Side-chain changes in a minibinder against a PTS EIIA type-2 domain-containing protein

The target was a PTS EIIA type-2 domain-containing protein from Spirochaetia.

Target sequence: MELQELLTSNSVFRYEQRSDDKLEFMKDMLGRTLNGTAMQPNLEKIWEGLREREVSMSTGIGLGVAIPHCSSEWVEDVIVSLAVLGEPLEFQAVDDEPVQIVVLLLMPRNRFDRHIKTLASIARMFNDESFRKKIVGASDEEQIFELIQSFQDPAKEQ

Starting binder sequence: HLKPGDKLAVRIEIIDGIYAVYIVRIDPDGKETPSLQPPLAINKKFAPKYLERFEKLVAKLEAQ

Co-folded model of the target and the binder:
């Protein structure tokens, strides 16, 4: 699974309190994601692309999950992060339900095939209701990270 | 960026049971290239609602 390979323990965030506005939340999450990376000086330019993508069509894919994403010339290498929200956030998702699991995906330009495959991999992982409940109910970021790393896709088992 | 005669279309690809929906640009010769709009991957049961949203986005972009 692409998320298991890309996610680091430093890129799992738990939000007990957050803005009521998805764009303010997304910018804060982006800042935490880029902190300590070579891309940190490009935060405002990456944010412009991410904001424009989200306002064009919500990335809330249903079942309490959103995958904000963009491809950007200011992104040097694929970066992902995961946020779990204690309070559900309005995201204009396809099923009209608020979101508690947010996966941020930043992709370099001209990587369409990798981009689409990575999005599909993330969406597939969170189709599992039992897994989503474990993620939301986890006590801290370390437990969330361990849940991600131990995930076994039921459809890909023999 | 659309040139005169270019058209946009919505495409669906199934990847490991997930519906990947994206926009392509079609030039006057019929050659397709992925749009700058990034794709979205969704569960099959939500695909009709998202297809509707993508078609509205295409119509908006073509009217520009």
């Amino acid at each position: 699974m692409e998320l298991q390979e890309l996610l680091t323990s430093n890129s799992v965030f738990r939000y007990e309190q957050r803005s009521d506005d998805k764009l303010e939340f997304m910018k804060d999450m982006l800042g935490r994601t880029l902190n300590g990376t070579a891309m940190q000086p490009n935060l405002e330019k990456i944010w412009e692309g991410l904001r424009e993508r989200e306002v064009s069509m919500s990335t809330g894919i249903g079942l309490g999950v959103a995958i904000p994403h963009c491809s950007s010339e200011w992104v040097e290498d694929v970066i992902v992060s995961l946020a779990v929200l204690g309070e559900p956030l309005e995201f204009q998702a396809v099923d009209d339900e608020p979101v508690q699991i947010v996966v941020l995906l930043l992709m370099p330009r001209n990587r369409f095939d990798r981009h689409i495959k990575t999005l599909a991999s993330i969406a597939r992982m969170f189709n599992d209701e039992s897994f989503r409940k474990k993620i939301v109910g986890a006590s801290d970021e370390e437990q969330i990270f361990e849940l991600i790393q131990s995930f076994q896709d039921p459809a890909k088992e023999q | 960026h659309l040139k005169p005669g270019d058209k946009l279309a919505v495409r669906i690809e199934i990847i490991d049971g997930i519906y990947a929906v994206y926009i392509v640009r079609i030039d006057p010769d019929g050659k397709e290239t992925p749009s700058l709009q990034p794709p979205l991957a969704i569960n099959k049961k939500f695909a009709p609602k998202y297809l509707e949203r993508f078609e509205k986005l295409v119509a908006k972009l073509e009217a520009q």

All structures and binding effects described here were predicted by computation, not measured.

In the first trial, L36D was introduced into the binder and was predicted to be a neutral change for binding. L36, in a loop, had only grazed target R109, and the aspartate found no lasting partner despite its complementary charge. Binder L40 also lost contact with target T59. The starting design remained the parent sequence, the best so far and the basis for the next mutation.

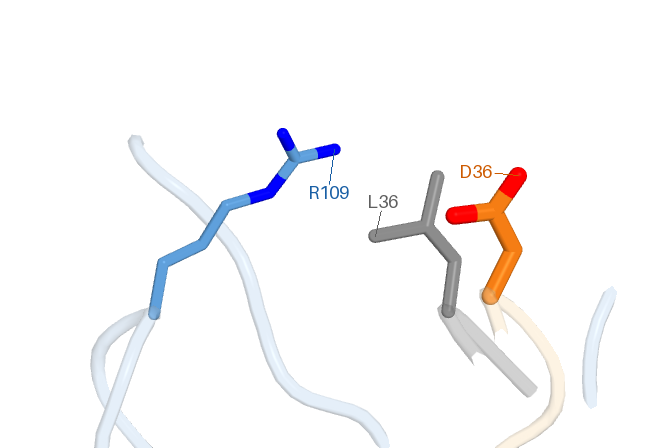
Close-up of L36D with target R109, showing the old side chain in gray, the new one in orange and the target residue in blue. Here and below, any dashes link polar atoms that lie close in one sampled model; the text goes by what most predictions agree on, which may be fewer bonds.

With I42L, binding to the target was expected to be comparable. I42, on the binder's fourth strand, had rested against I61 in a target loop, whereas leucine made no consistent contact. That isoleucine contact therefore seemed to contribute little. The mutation was not kept.

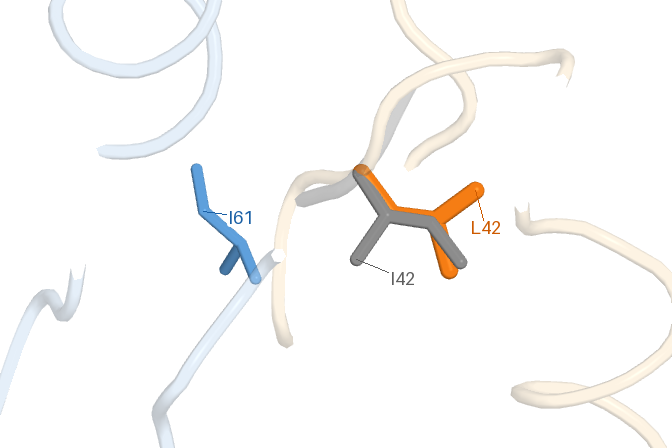
Close-up of I42L with target I61.

A41L/F54L was predicted to be unfavorable for binding and was dropped. Binder A41 had fitted against L119 and A120 on a target helix, and the larger leucine held neither, which suggested limited room. Binder I18 also lost target A120. Position 54 still met target M57, and binder R53 gained a salt bridge to target D96. This trial alone could not divide the cost between the mutations.

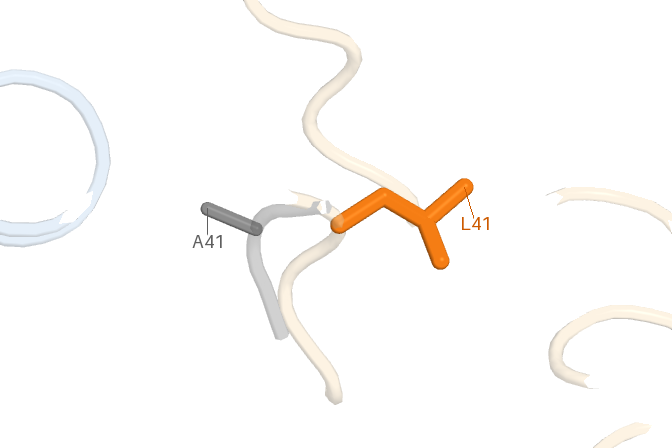
Close-up of A41L, with the old binder laid onto the new pose and no target residue near enough to be drawn.

For I42F, modelled binding improved relative to the parent sequence. The phenylalanine touched target I61 only lightly but also reached target A123. In the binder's helix, K49 gained a hydrogen bond to the backbone of target V94, and R53 exchanged its bond to the backbone of target Q92 for packing against V94. Binder L40 lost target T59. The benefit may have come from the longer reach or from these adjustments. I42F was carried forward.

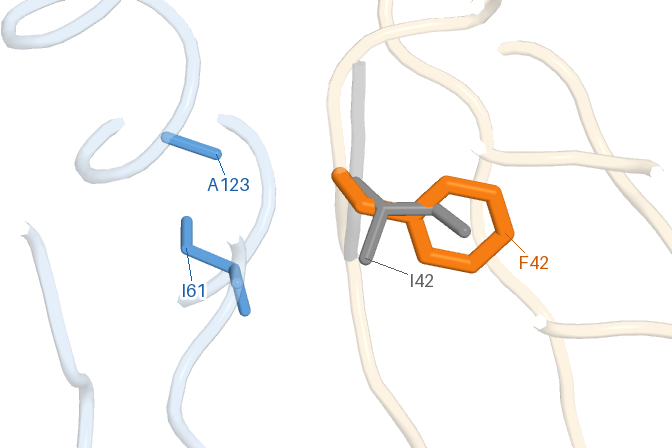
Close-up of I42F with target I61 and A123.

Introduced alone into the new parent sequence, F54L was a predicted setback for binding and was discarded. Both side chains lay against target M57, but an aromatic ring may have offered the methionine a broader surface. Elsewhere, binder P39 lost target F112, and binder K49 and R53 lost their new interactions with target V94, although R53 recovered its bond to the backbone of target Q92.

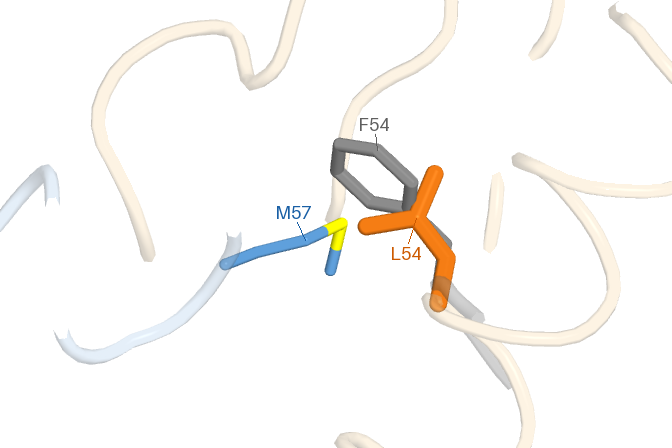
Close-up of F54L with target M57.

When E13L was made, binding was computed to be much the same. Glutamate and leucine alike only brushed target I116 from the binder's first strand. The position apparently sat too far toward the edge of the interface for added hydrophobicity to matter, and E13 stayed.

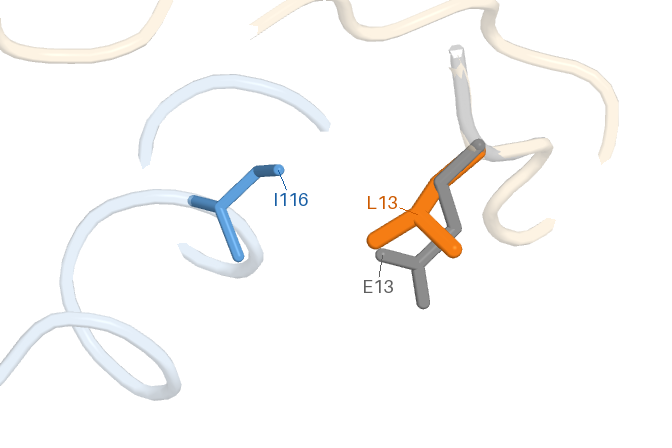
Close-up of E13L with target I116.

L40V/Y50F was unfavorable for predicted binding and was not kept. Binder L40 had packed against target I61, while the shorter valine only skimmed target I61 and R53. Removing the hydroxyl of binder Y50 ended its hydrogen bond to the backbone of target G60, and the ring traded target M57 for I61 while keeping V94. Binder K49 lost a hydrogen bond to the target backbone as binder R53 gained others. Looser packing at position 40 was a plausible cause, but neither mutation was isolated.

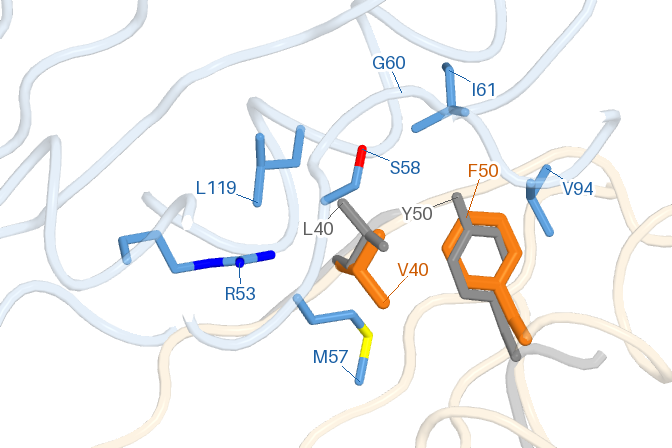
Close-up of L40V/Y50F with target residues including R53, M57, G60, I61 and V94.

For I15L, computed binding deteriorated relative to the parent sequence. From the binder's first strand, I15 had nestled against I116, K117 and A120 on a target helix. Leucine made only glancing contact with target A120 and R124, and the backbone hydrogen bond between binder D16 and target R124 disappeared. Because the two side chains are the same size, isoleucine's branching close to the backbone probably gave the better fit. I15 was retained.

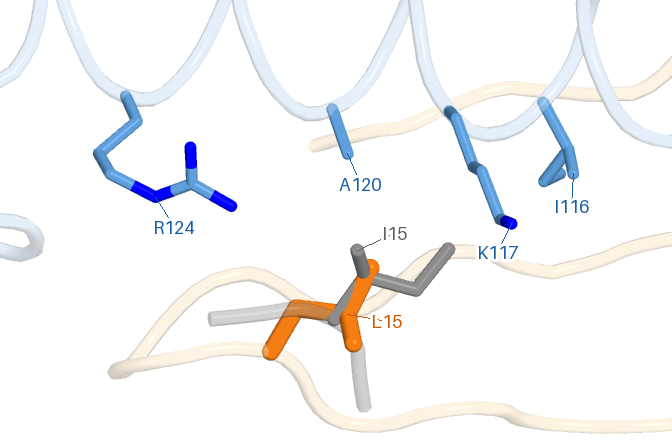
Close-up of I15L with target I116, K117, A120 and R124.

Introduced together, L40W/N43Q was a large setback for predicted binding, and the pair was rejected. The tryptophan left target I61 and lay against target R53 and M57 instead, while binder K49 and R53 lost interactions with target V94. Glutamine preserved the hydrogen bond and packing that binder N43 had made with target N127. This made the bulky tryptophan the likelier cause, although the paired change could not establish that.

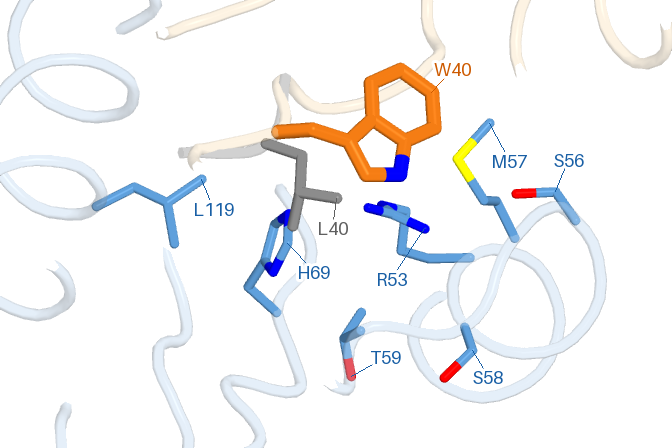
Close-up of L40W with target residues including R53, M57, T59 and H69.

With I18A/A41Q, binding was expected to be far poorer. Binder I18 had spanned target A120, A123 and R124, but alanine reached only A120. Glutamine at position 41 gave up the close fit against target L119 and A120. The disruption spread, as binder I15 lost target A120 and the backbone hydrogen bond between binder P39 and target H69 broke. Together, the mutations seemed to unsettle the binder's sheet on the target helix, and neither was kept.

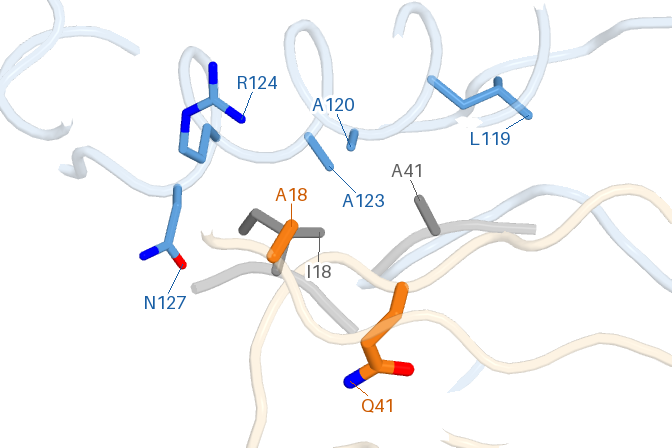
Close-up of I18A/A41Q with target L119, A120, A123, R124 and N127.

F42M was predicted to be neutral for binding. Methionine made the same light contacts with target I61 and A123 as phenylalanine, suggesting that hydrophobic reach mattered more here than aromaticity. Binder Y50 gained a hydrogen bond to the backbone of target S58, while binder K49 lost its bond to target V94. The parent sequence kept F42.

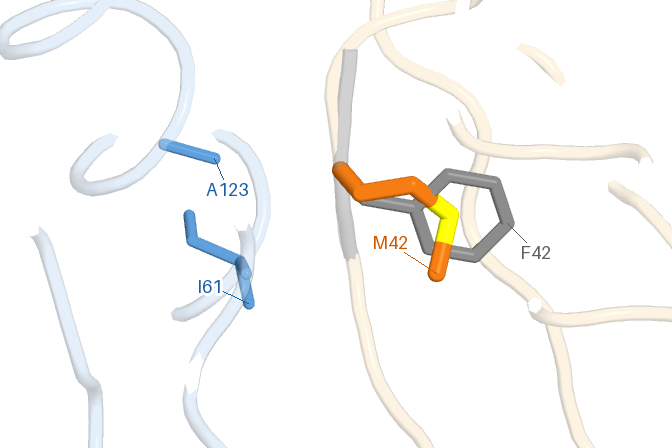
Close-up of F42M with target I61 and A123.

For E13S, modelled binding remained essentially unchanged. The small serine lost the faint contact with target I116, and nothing else shifted. Charged, hydrophobic and small polar side chains had now fared alike at this position, consistent with a peripheral role. The mutation was not adopted.

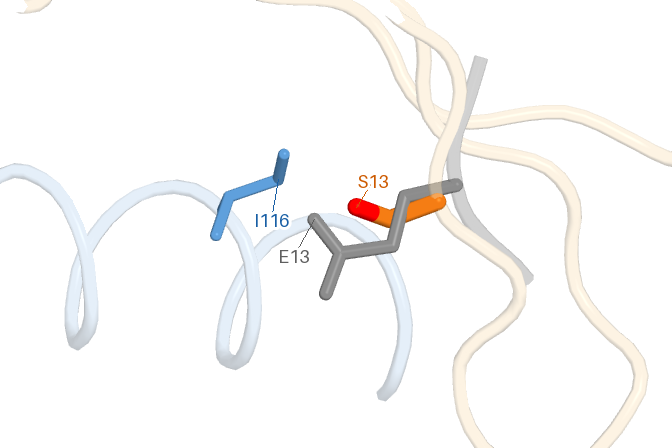
Close-up of E13S with target I116.

Placed in the binder's helix, Y50L was a predicted setback for binding. Tyrosine had contacted target M57 and V94 and hydrogen-bonded to the backbone of target G60, whereas leucine kept only V94. Binder L57 also lost target M57, and binder R53 moved from target V94 to the backbone of target Q92 and A93. A short, branched side chain may have fitted poorly between these target loops. The parent sequence was unchanged.

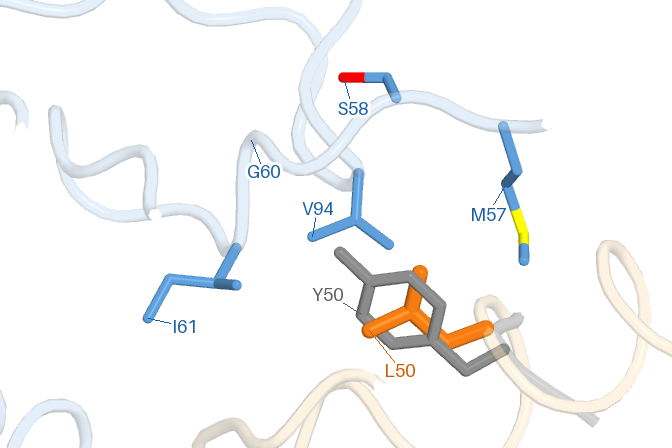
Close-up of Y50L with target M57, S58, G60, I61 and V94.

When N43H was made, binding was computed to be poorer, so it was set aside. Histidine still leaned on target N127 but lacked asparagine's hydrogen bond to it, and nearby binder F46 lost target L63. The larger, rigid ring may have been hard to accommodate in this binder loop without disturbing the neighboring packing.

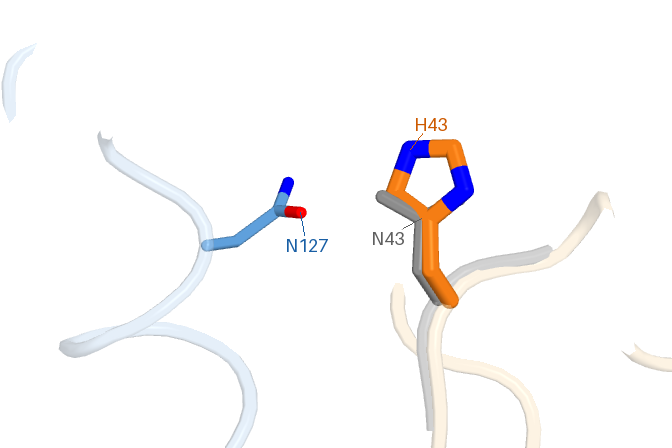
Close-up of N43H with target N127.

Y50M was favorable for predicted binding and joined I42F in the parent sequence. Like leucine, methionine kept target V94 and gave up target M57 and the bond to G60, so those tyrosine contacts were evidently dispensable. Binder F42 now settled against target I61, binder L40 regained target T59, and binder K49 formed a salt bridge with target D96. The flexible, unbranched chain may have let its neighbors seat better than leucine had.

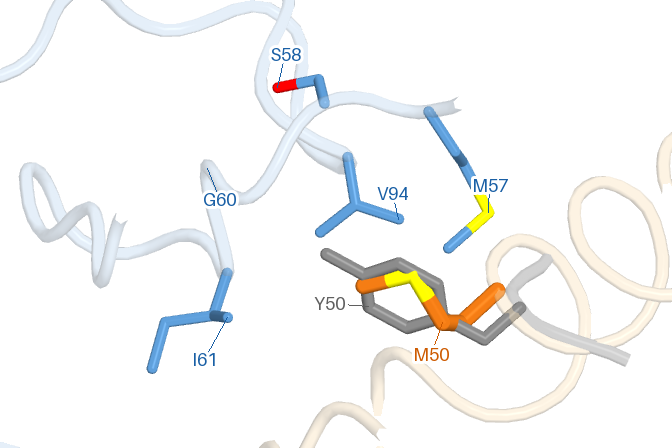
Close-up of Y50M with target M57, S58, G60, I61 and V94.

For N43A, predicted binding held about level with the new parent sequence. Alanine lost the hydrogen bond to target N127 and scarcely reached that residue, and binder I15 lost target I116. The bond thus appeared to be worth little, which pointed to size or shape as histidine's earlier problem. N43 stayed in place.

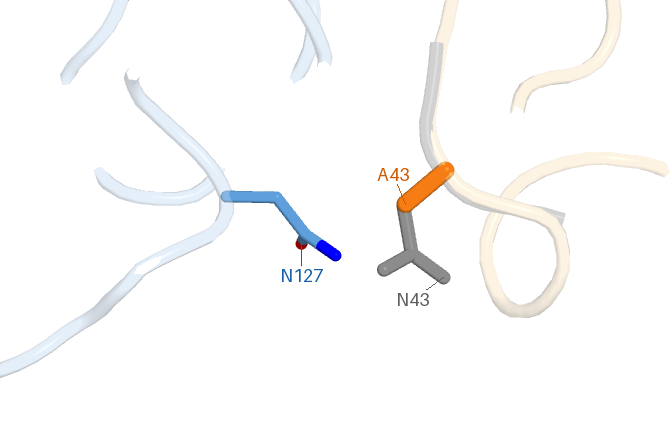
Close-up of N43A with target N127.

Introduced into this binder, L36D/P38Y was a predicted improvement for binding and was kept. L36 had made no lasting contact in the parent sequence. D36 formed a salt bridge with target R109, backbone hydrogen bonds with target S71 and H115, and a hydrogen bond to the backbone of target N110. Y38 only grazed target R53 and S56, where proline had packed against that arginine. Binder Q37 gained a backbone hydrogen bond with target R53, and binder P39 met target H115. Since L36D alone had been neutral in the starting design, removing the rigid proline may have freed the loop to position the aspartate. However, P38Y was never tried alone, and the parent sequence had changed in between.

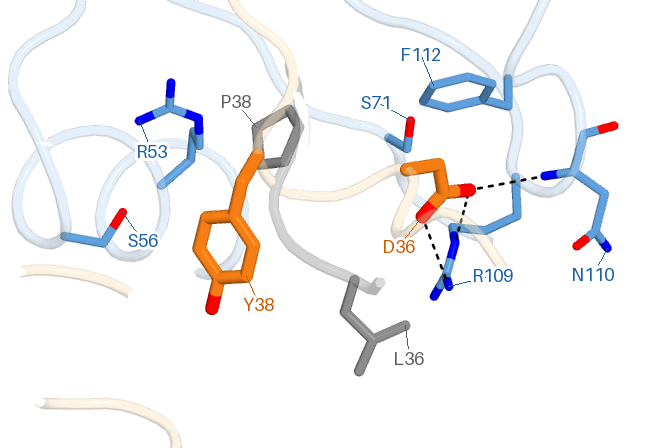
Close-up of L36D/P38Y, with the old binder laid onto the new pose, showing target R53, S56, S71, R109, N110 and F112.

The best design overall carried L36D/P38Y/I42F/Y50M. It was predicted to bind far better than the starting design, and its interface was modelled with confidence.

Final binder sequence: HLKPGDKLAVRIEIIDGIYAVYIVRIDPDGKETPSDQYPLAFNKKFAPKMLERFEKLVAKLEAQ

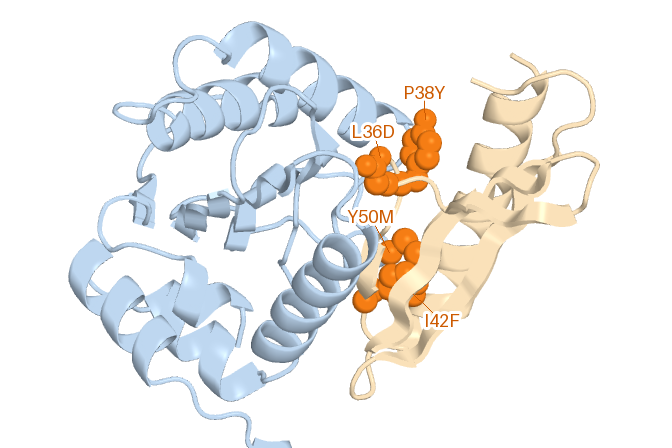
The whole final complex, with the target in pale blue, the binder in pale orange and the side chains of L36D/P38Y/I42F/Y50M as orange spheres.

Against this target, the predictions favored a closely fitted hydrophobic sheet over the helical surface running from target F112 to R124. Binder I15, I18, A20, Y22 and A41 supplied much of that surface. Position 15 did better with isoleucine than leucine. Both variants that enlarged A41, one of which also shortened I18, fared worse, although each carried a second mutation.

Along the target loops around M57, I61 and V94, the predictions favored phenylalanine or methionine at binder position 42, methionine over tyrosine or leucine at 50, and phenylalanine over leucine at 54. Binder F46 bridged these loops but was never varied. Leucine remained the safest choice at 40, where valine and tryptophan appeared only in unfavorable pairs.

Among polar contacts, the predictions favored aspartate at binder position 36, facing target R109, when tyrosine also replaced proline at 38. Position 43 accepted asparagine or alanine but did worse with histidine, and position 13 was indifferent to the changes tried. The computed results argued mainly against adding bulk or trimming side chains where the fit was already close, and against assuming that leucine could stand in for any other hydrophobic residue.